# Fitting a nanobody to a bacterial DUF4440 protein

How do you get a grip on a surface that is greasy in one place and charged right next door? Our target, a bacterial DUF4440 domain-containing protein, offers aromatic and aliphatic side chains around a glycine-rich helix, with an acidic loop alongside. A binder has to cover the nonpolar surface without stranding polar groups away from water.

The target sequence: MTQVRQAIEEENAKFGEAVRQADGAAIAGLYTEDATLLPPDSDLIKGRGGIEAFWKGGLQMGIKEAVLTTVDLSGGGDLAYEIGKFALKIQPEGQEPIEQKGKYVVVWKKAPDAGWKLHVDIWNSGPAATQGR

Our starting nanobody: QVQLVESGGGLVQVGGSLRLSCVVSGSTIEFYPLGWYRQAPGKRREMVADILSGGTTFYAGSVKGRFTISRDNAKKTSYLQMNNVKPEDTGVYYCRLLAFIDYWGQGTQVTVSS

Here is the predicted structure of the unmutated complex.
Amino acid sequence: MTQVRQAIEEENAKFGEAVRQADGAAIAGLYTEDATLLPPDSDLIKGRGGIEAFWKGGLQMGIKEAVLTTVDLSGGGDLAYEIGKFALKIQPEGQEPIEQKGKYVVVWKKAPDAGWKLHVDIWNSGPAATQGR
Amino acid sequence: QVQLVESGGGLVQVGGSLRLSCVVSGSTIEFYPLGWYRQAPGKRREMVADILSGGTTFYAGSVKGRFTISRDNAKKTSYLQMNNVKPEDTGVYYCRLLAFIDYWGQGTQVTVSS
Repeated sequence: MTQVRQAIEEENAKFGEAVRQADGAAIAGLYTEDATLLPPDSDLIKGRGGIEAFWKGGLQMGIKEAVLTTVDLSGGGDLAYEIGKFALKIQPEGQEPIEQKGKYVVVWKKAPDAGWKLHVDIWNSGPAATQGR
Repeated sequence: QVQLVESGGGLVQVGGSLRLSCVVSGSTIEFYPLGWYRQAPGKRREMVADILSGGTTFYAGSVKGRFTISRDNAKKTSYLQMNNVKPEDTGVYYCRLLAFIDYWGQGTQVTVSS
């Protein structure tokens, strides 16, 4: 489990780097080909192509940084689930950055020749300290 | 840069109809909820209608059965069809895109004359 956690934390760091590079294709490449994305208040998105379109849209909206922090990790064999927290820095053009925080569950799948990839990814916002400001 | 631009507002007689449009530029809309909100003078902004990415809709009780929200993702456009309008429908109507943060248009005035 310690080696699995290290490998998954390395993949989360790659996710953060791809966001900093504004590289939606690189983000999508971290998912399995048939992965499922479950954004809040939306239908699910199935497949790497749709996931790429989703993250490219988010980058266009001003996502500049994503910090992913593993809280819990469990699983066995070629499957693991991660409970984590995220912080997004979002900077619309010409404006000050806004930070959005939340939490996620990712089901990870290991391929023999590709390492650990995101297979199912669901998230929602965390509680705000002050509402409506 | 994401921008939301409303159009279609104006003067309408009681019982009449208007169609509001909101064009989104700078991103796709297919993955995100869209909404229409309104604000009358001296009142807080209130929800009128929401439409989720999959097409599920929600309406304020005061407009249910009279207003219809729809979306055309290829045109990056949200619509609000307002039928059988009433004086209390008067206000500024704002388009909303709920992505990672809220995006709002500048608003379009709807005035219902008796």

Numbering runs sequentially along each chain, without an antibody scheme. All the structures and binding outcomes here are computed; none is measured.

At the outset, the nanobody's CDR1 and CDR3 loops meet the target's helix, while CDR1 and CDR2 reach the acidic loop. Mutations are always in the binder, and we compare each variant with the best design so far, the reference.

## S53N/F100H

S53N/F100H is predicted to impair binding. In CDR3, F100 sits among the target's F54, W55, G58, I63 and L88; the smaller, more polar histidine loses L88. In CDR2, asparagine keeps serine's hydrogen bond to the target's D43 backbone but leaves S42. Either mutation could be responsible.

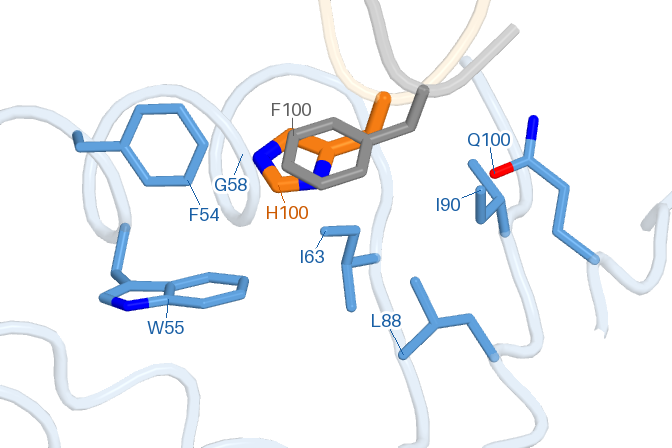
F100H near target F54, W55, I63 and L88, with the old side chain gray, the new one orange and target residues blue. Throughout, dashed lines are the polar contacts of just the one model drawn; the description keeps to bonds found in a majority of the models.

## L97N/F100Y

With L97N/F100Y, the modelled interaction gets much weaker. Both CDR3 mutations add polarity, one where leucine grazes target M61 and one in the hydrophobic pocket around F100. The variant has no reliable predicted placement, so we cannot read its contacts.

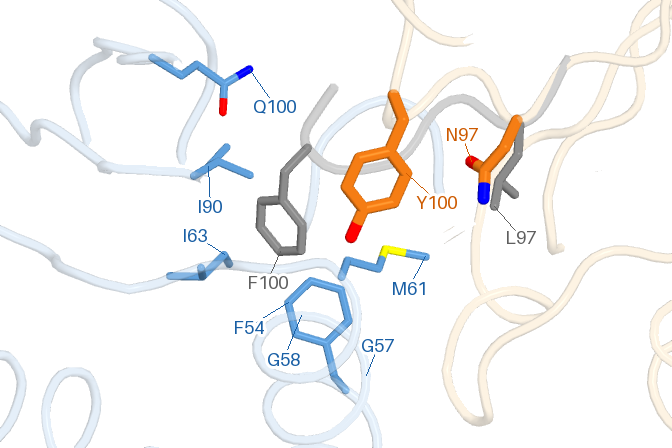
L97N/F100Y laid onto the reference's pose, near target F54, M61 and I63.

## S27L

S27L is expected to hurt. This CDR1 position keeps touching target M61 and now reaches G57, while the binder's framework V2 loses M61. The contacts offer no clear explanation.

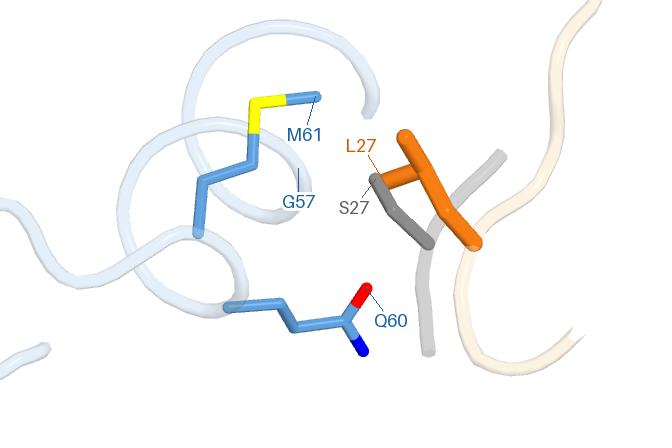
S27L beside target G57, Q60 and M61.

## P33K

P33K is predicted to improve binding. The CDR1 proline simply rests against target D41, whereas lysine adds a salt bridge to it. Placing a positive charge beside the acidic loop plausibly explains the gain, and this variant becomes the reference.

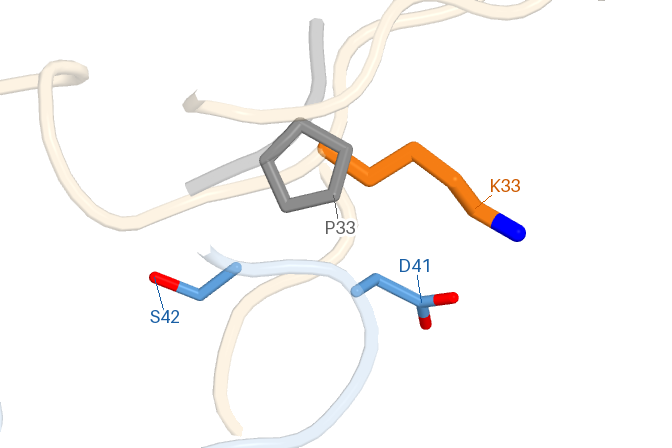
P33K beside target D41 and S42.

## F31N

F31N makes the nanobody less likely to bind, by the model. In CDR1, phenylalanine covers the target's I45, A53 and F54. Asparagine loses A53, and although its backbone hydrogen-bonds to target S42, a small amide is probably poor cover for this nonpolar patch.

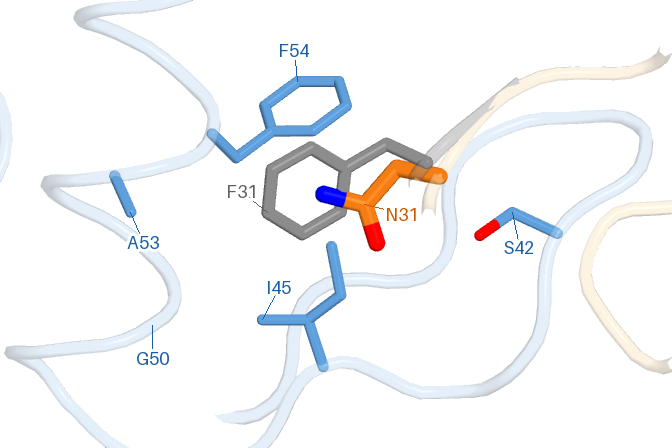
F31N near target S42, I45, A53 and F54.

## L52G

L52G leaves predicted binding about the same. The CDR2 leucine lies against target D41, and glycine makes no lasting contact, so that leucine seems to contribute little. We keep the reference.

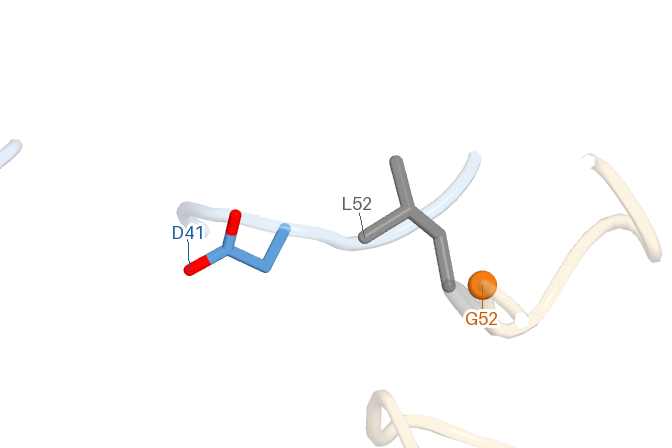
L52G beside target D41.

## F100G

F100G is predicted to diminish binding sharply. Without the ring, contacts with the target's F54, W55, G58, I63 and L88 disappear, leaving a backbone hydrogen bond to target Q100. Filling this pocket appears central to the interface.

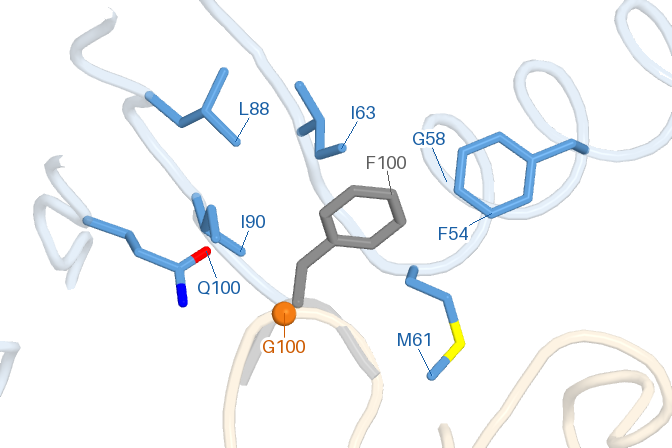
F100G among target F54, I63, L88 and Q100.

## S27R/F100Y

S27R/F100Y is expected to hurt. Arginine adds contact with target Q60. Tyrosine gives up target F54, W55 and L88 for M61 and I90, as though its hydroxyl does not suit the pocket. The binder's K33 also loses its salt bridge, and we cannot separate the mutations' effects.

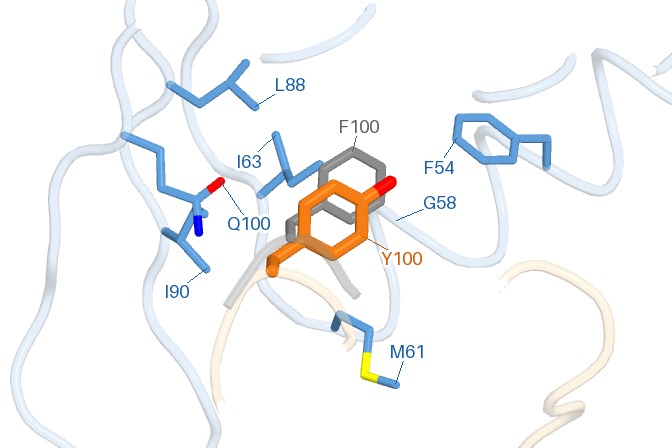
F100Y among target F54, M61, I63, L88 and I90.

## F100L/Y103F

The modelled interaction weakens with F100L/Y103F. Of the target's pocket residues, leucine retains only I63. Farther along CDR3, phenylalanine still touches target M61 but lacks tyrosine's hydrogen bond to its backbone. Being greasy may not be enough at position 100, though both losses could matter.

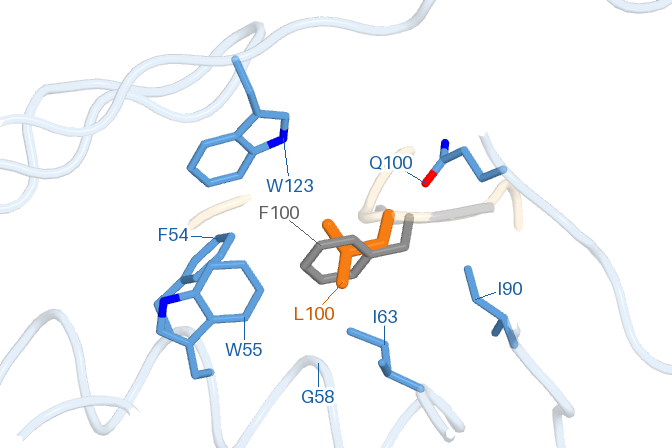
F100L near target F54, W55, I63 and Q100.

## T28I/F31L

T28I/F31L is predicted to impair binding severely. In CDR1, isoleucine brushes target A53 and G57, where threonine has no lasting contact. Leucine meets the same target residues as F31, so the contacts leave this large drop unexplained.

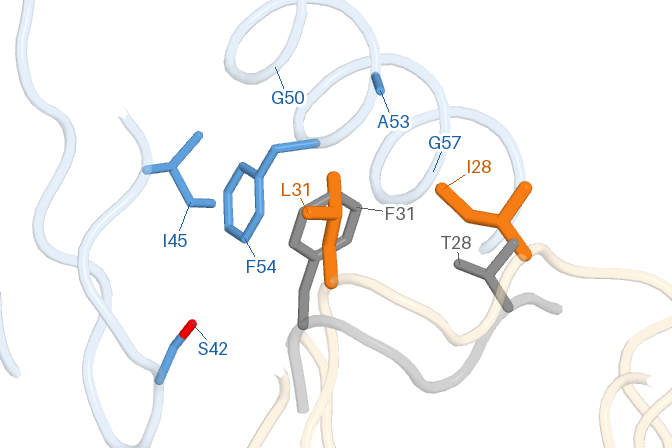
T28I/F31L near target I45, A53, F54 and G57.

## T28S/L52F

T28S/L52F is expected to make little difference. Serine only skims target M61, and phenylalanine takes leucine's place against target D41. Neither appears to add much, and the reference stands.

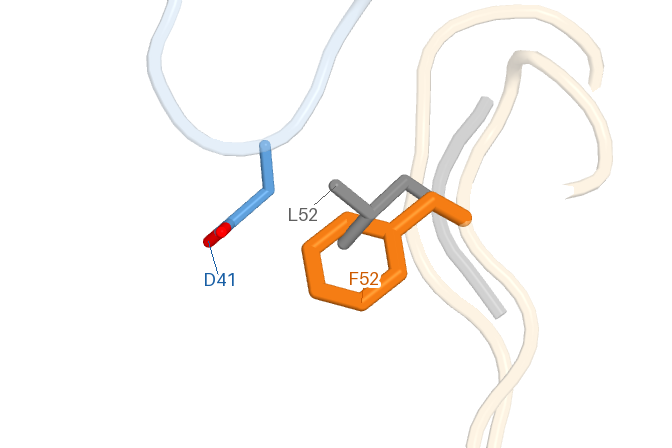
L52F beside target D41.

## F31Q/Y32I

By the model, F31Q/Y32I is far less likely to bind. Glutamine still meets target I45, A53 and F54, and isoleucine still meets M61, but the binder's S53 loses its hydrogen bond to the target's D43 backbone. Removing neighbouring aromatic rings from CDR1 may spoil the fit even where the partners stay the same.

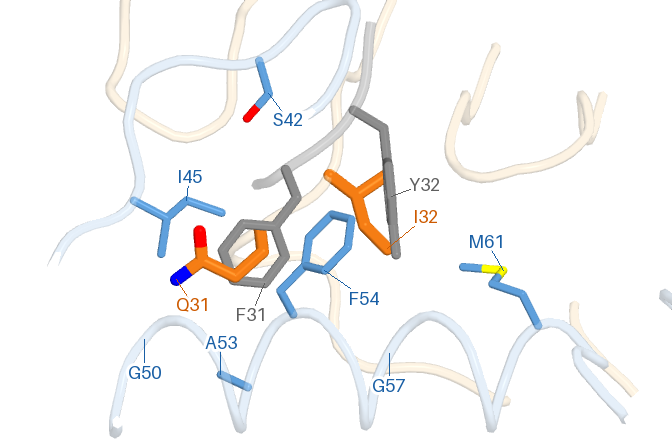
F31Q/Y32I near target I45, A53, F54 and M61.

## Y32W

Y32W is predicted to boost binding. Tyrosine touches target M61; tryptophan spreads across F54, G57 and G58 as well. Glycines leave a helix face open, which probably suits the broad, flat indole. The gain comes despite losing the binder's K33 salt bridge and S53 hydrogen bond to D43. Our reference now carries Y32W/P33K.

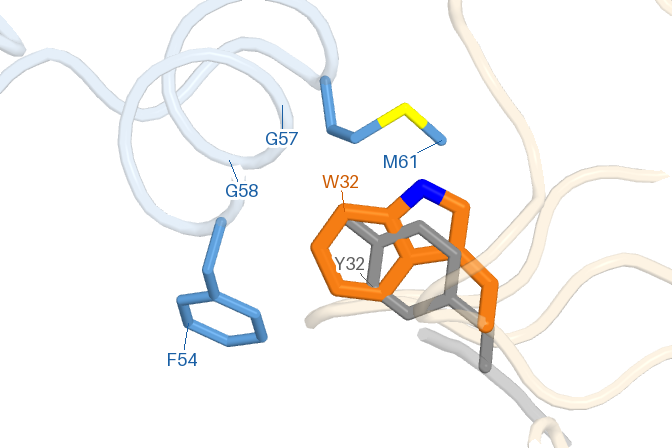
Y32W beside target F54, G57, G58 and M61.

## F100H

With F100H alone, the modelled interaction gets much weaker. Histidine holds on to target F54, I63 and the backbone bond to Q100, but loses W55, G58 and L88. A smaller, polar ring seems unable to fill the pocket as phenylalanine does.

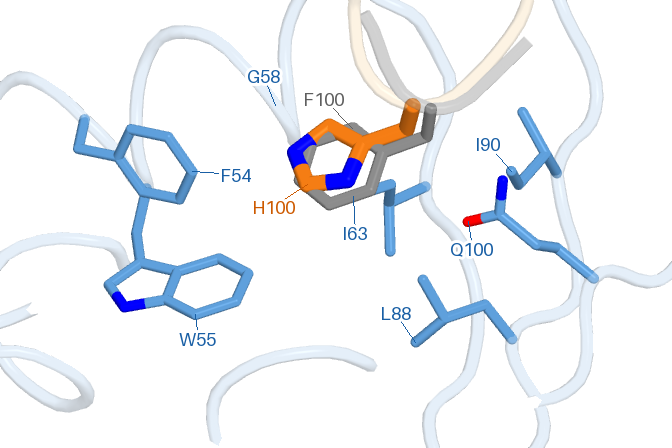
F100H among target F54, W55, G58, I63 and L88.

## F31W/Y103D

F31W/Y103D is expected to hurt badly. Tryptophan keeps F31's nonpolar partners, while aspartate abandons Y103's contacts with target M61 and P92. The binder's W32 also loses the helix glycines. Either the added bulk or the new charge could be the cause.

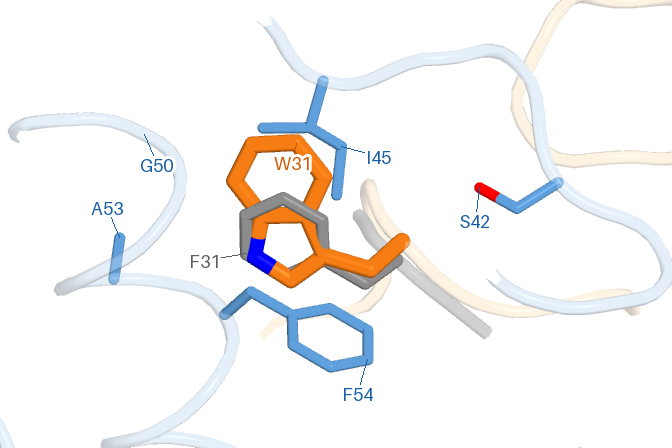
F31W near target S42, I45, A53 and F54.

## S27L/L98I

S27L/L98I is expected to help. Leucine 27 trades serine's hydrogen bond with target Q60 for contact with M61, and the binder's G26 backbone bonds to Q60 instead. In CDR3, position 98 loses its faint contact with target D41, while F100 gains M61.

Remember that S27L alone is predicted to hurt the starting design. The difference could come from L98I or from the mutations accumulated since. Both new mutations join the reference.

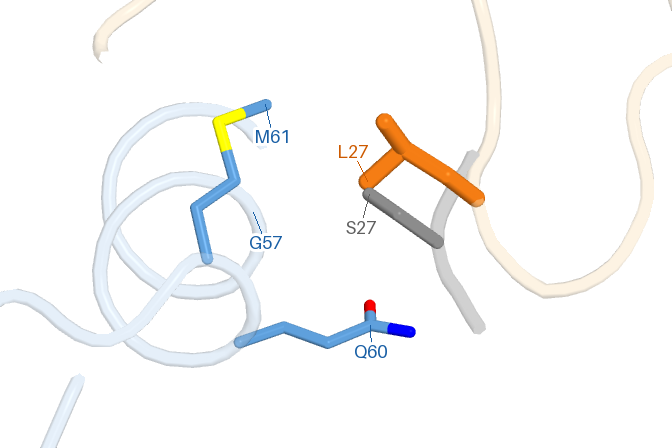
S27L beside target G57, Q60 and M61.

## F100H with S27L/L98I in place

Here F100H is predicted to diminish binding greatly. Histidine retains target F54, M61 and I63 but again lets go of W55, G58 and L88. The altered surroundings apparently do not make up for a poorly filled pocket.

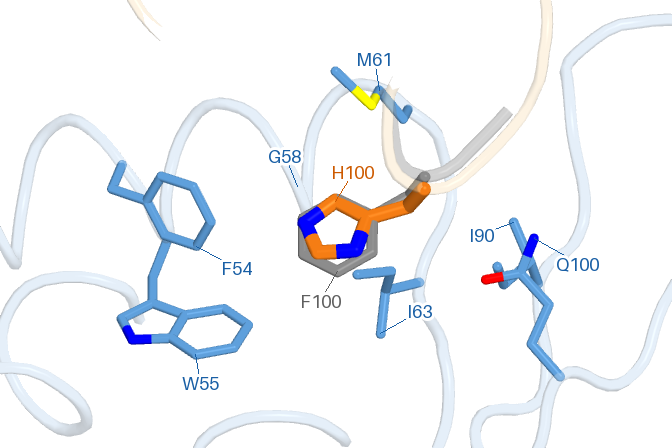
F100H among target F54, W55, G58, M61 and I63.

## G26I/L52F

G26I/L52F is predicted to impair binding. Isoleucine touches target Q60 and M61 but loses glycine's backbone bond to Q60, and the binder's L27 and F100 both leave M61. Phenylalanine 52 still rests on target D41. Given the earlier tolerance at 52, we might suspect G26I, though no variant isolates it.

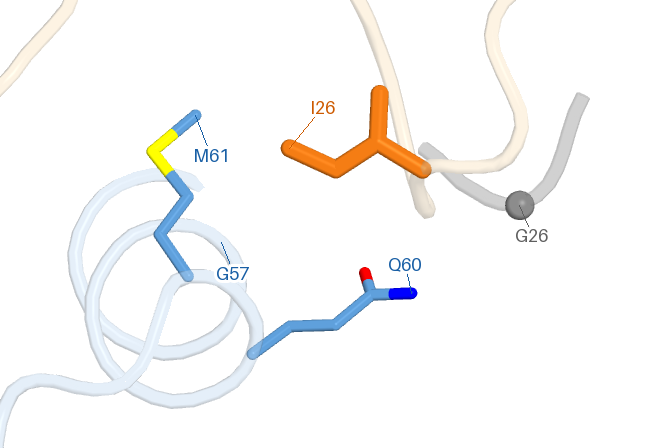
G26I beside target G57, Q60 and M61.

## S27L/Y32W/P33K/L98I

The best design overall carries S27L/Y32W/P33K/L98I. Its modelled interaction is far stronger than the starting nanobody's, and its interface is predicted with confidence.

The final sequence: QVQLVESGGGLVQVGGSLRLSCVVSGLTIEFWKLGWYRQAPGKRREMVADILSGGTTFYAGSVKGRFTISRDNAKKTSYLQMNNVKPEDTGVYYCRLIAFIDYWGQGTQVTVSS

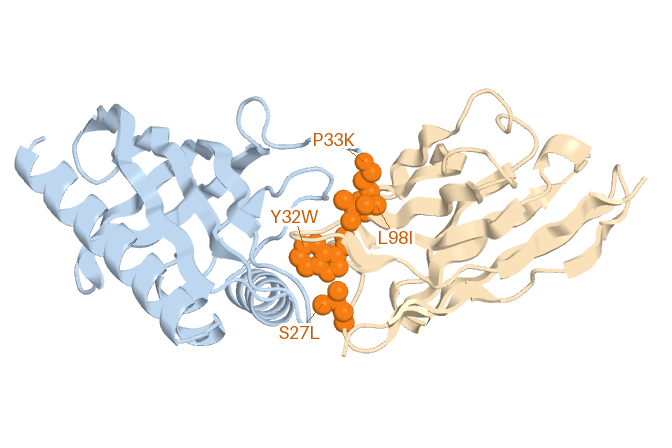
The final complex, with the target pale blue, the binder pale orange and the side chains changed from the start as orange spheres.

So what does this target want? Above all, the predictions favor phenylalanine at binder position 100, filling the pocket of target F54, W55, G58, I63 and L88. They favor tryptophan at 32, along the glycine-rich helix, and keeping phenylalanine at 31, over target I45, A53 and F54. Around target M61, the favored design gathers nonpolar surface from L27, A99, I101 and Y103, although the value of L27 appears to depend on context.

At the acidic loop, the predictions favor lysine at binder position 33, even though its salt bridge to target D41 is absent from the final model. The binder's S53 supplies hydrogen bonds to target S42 and D43, while position 52 appears tolerant.

The predictions argue against smaller or more polar side chains at binder positions 100 and 31. More tentatively, since the evidence comes from paired mutations, they discourage other hydrophobic replacements at 31, bulk at 26 and giving up tyrosine at 103.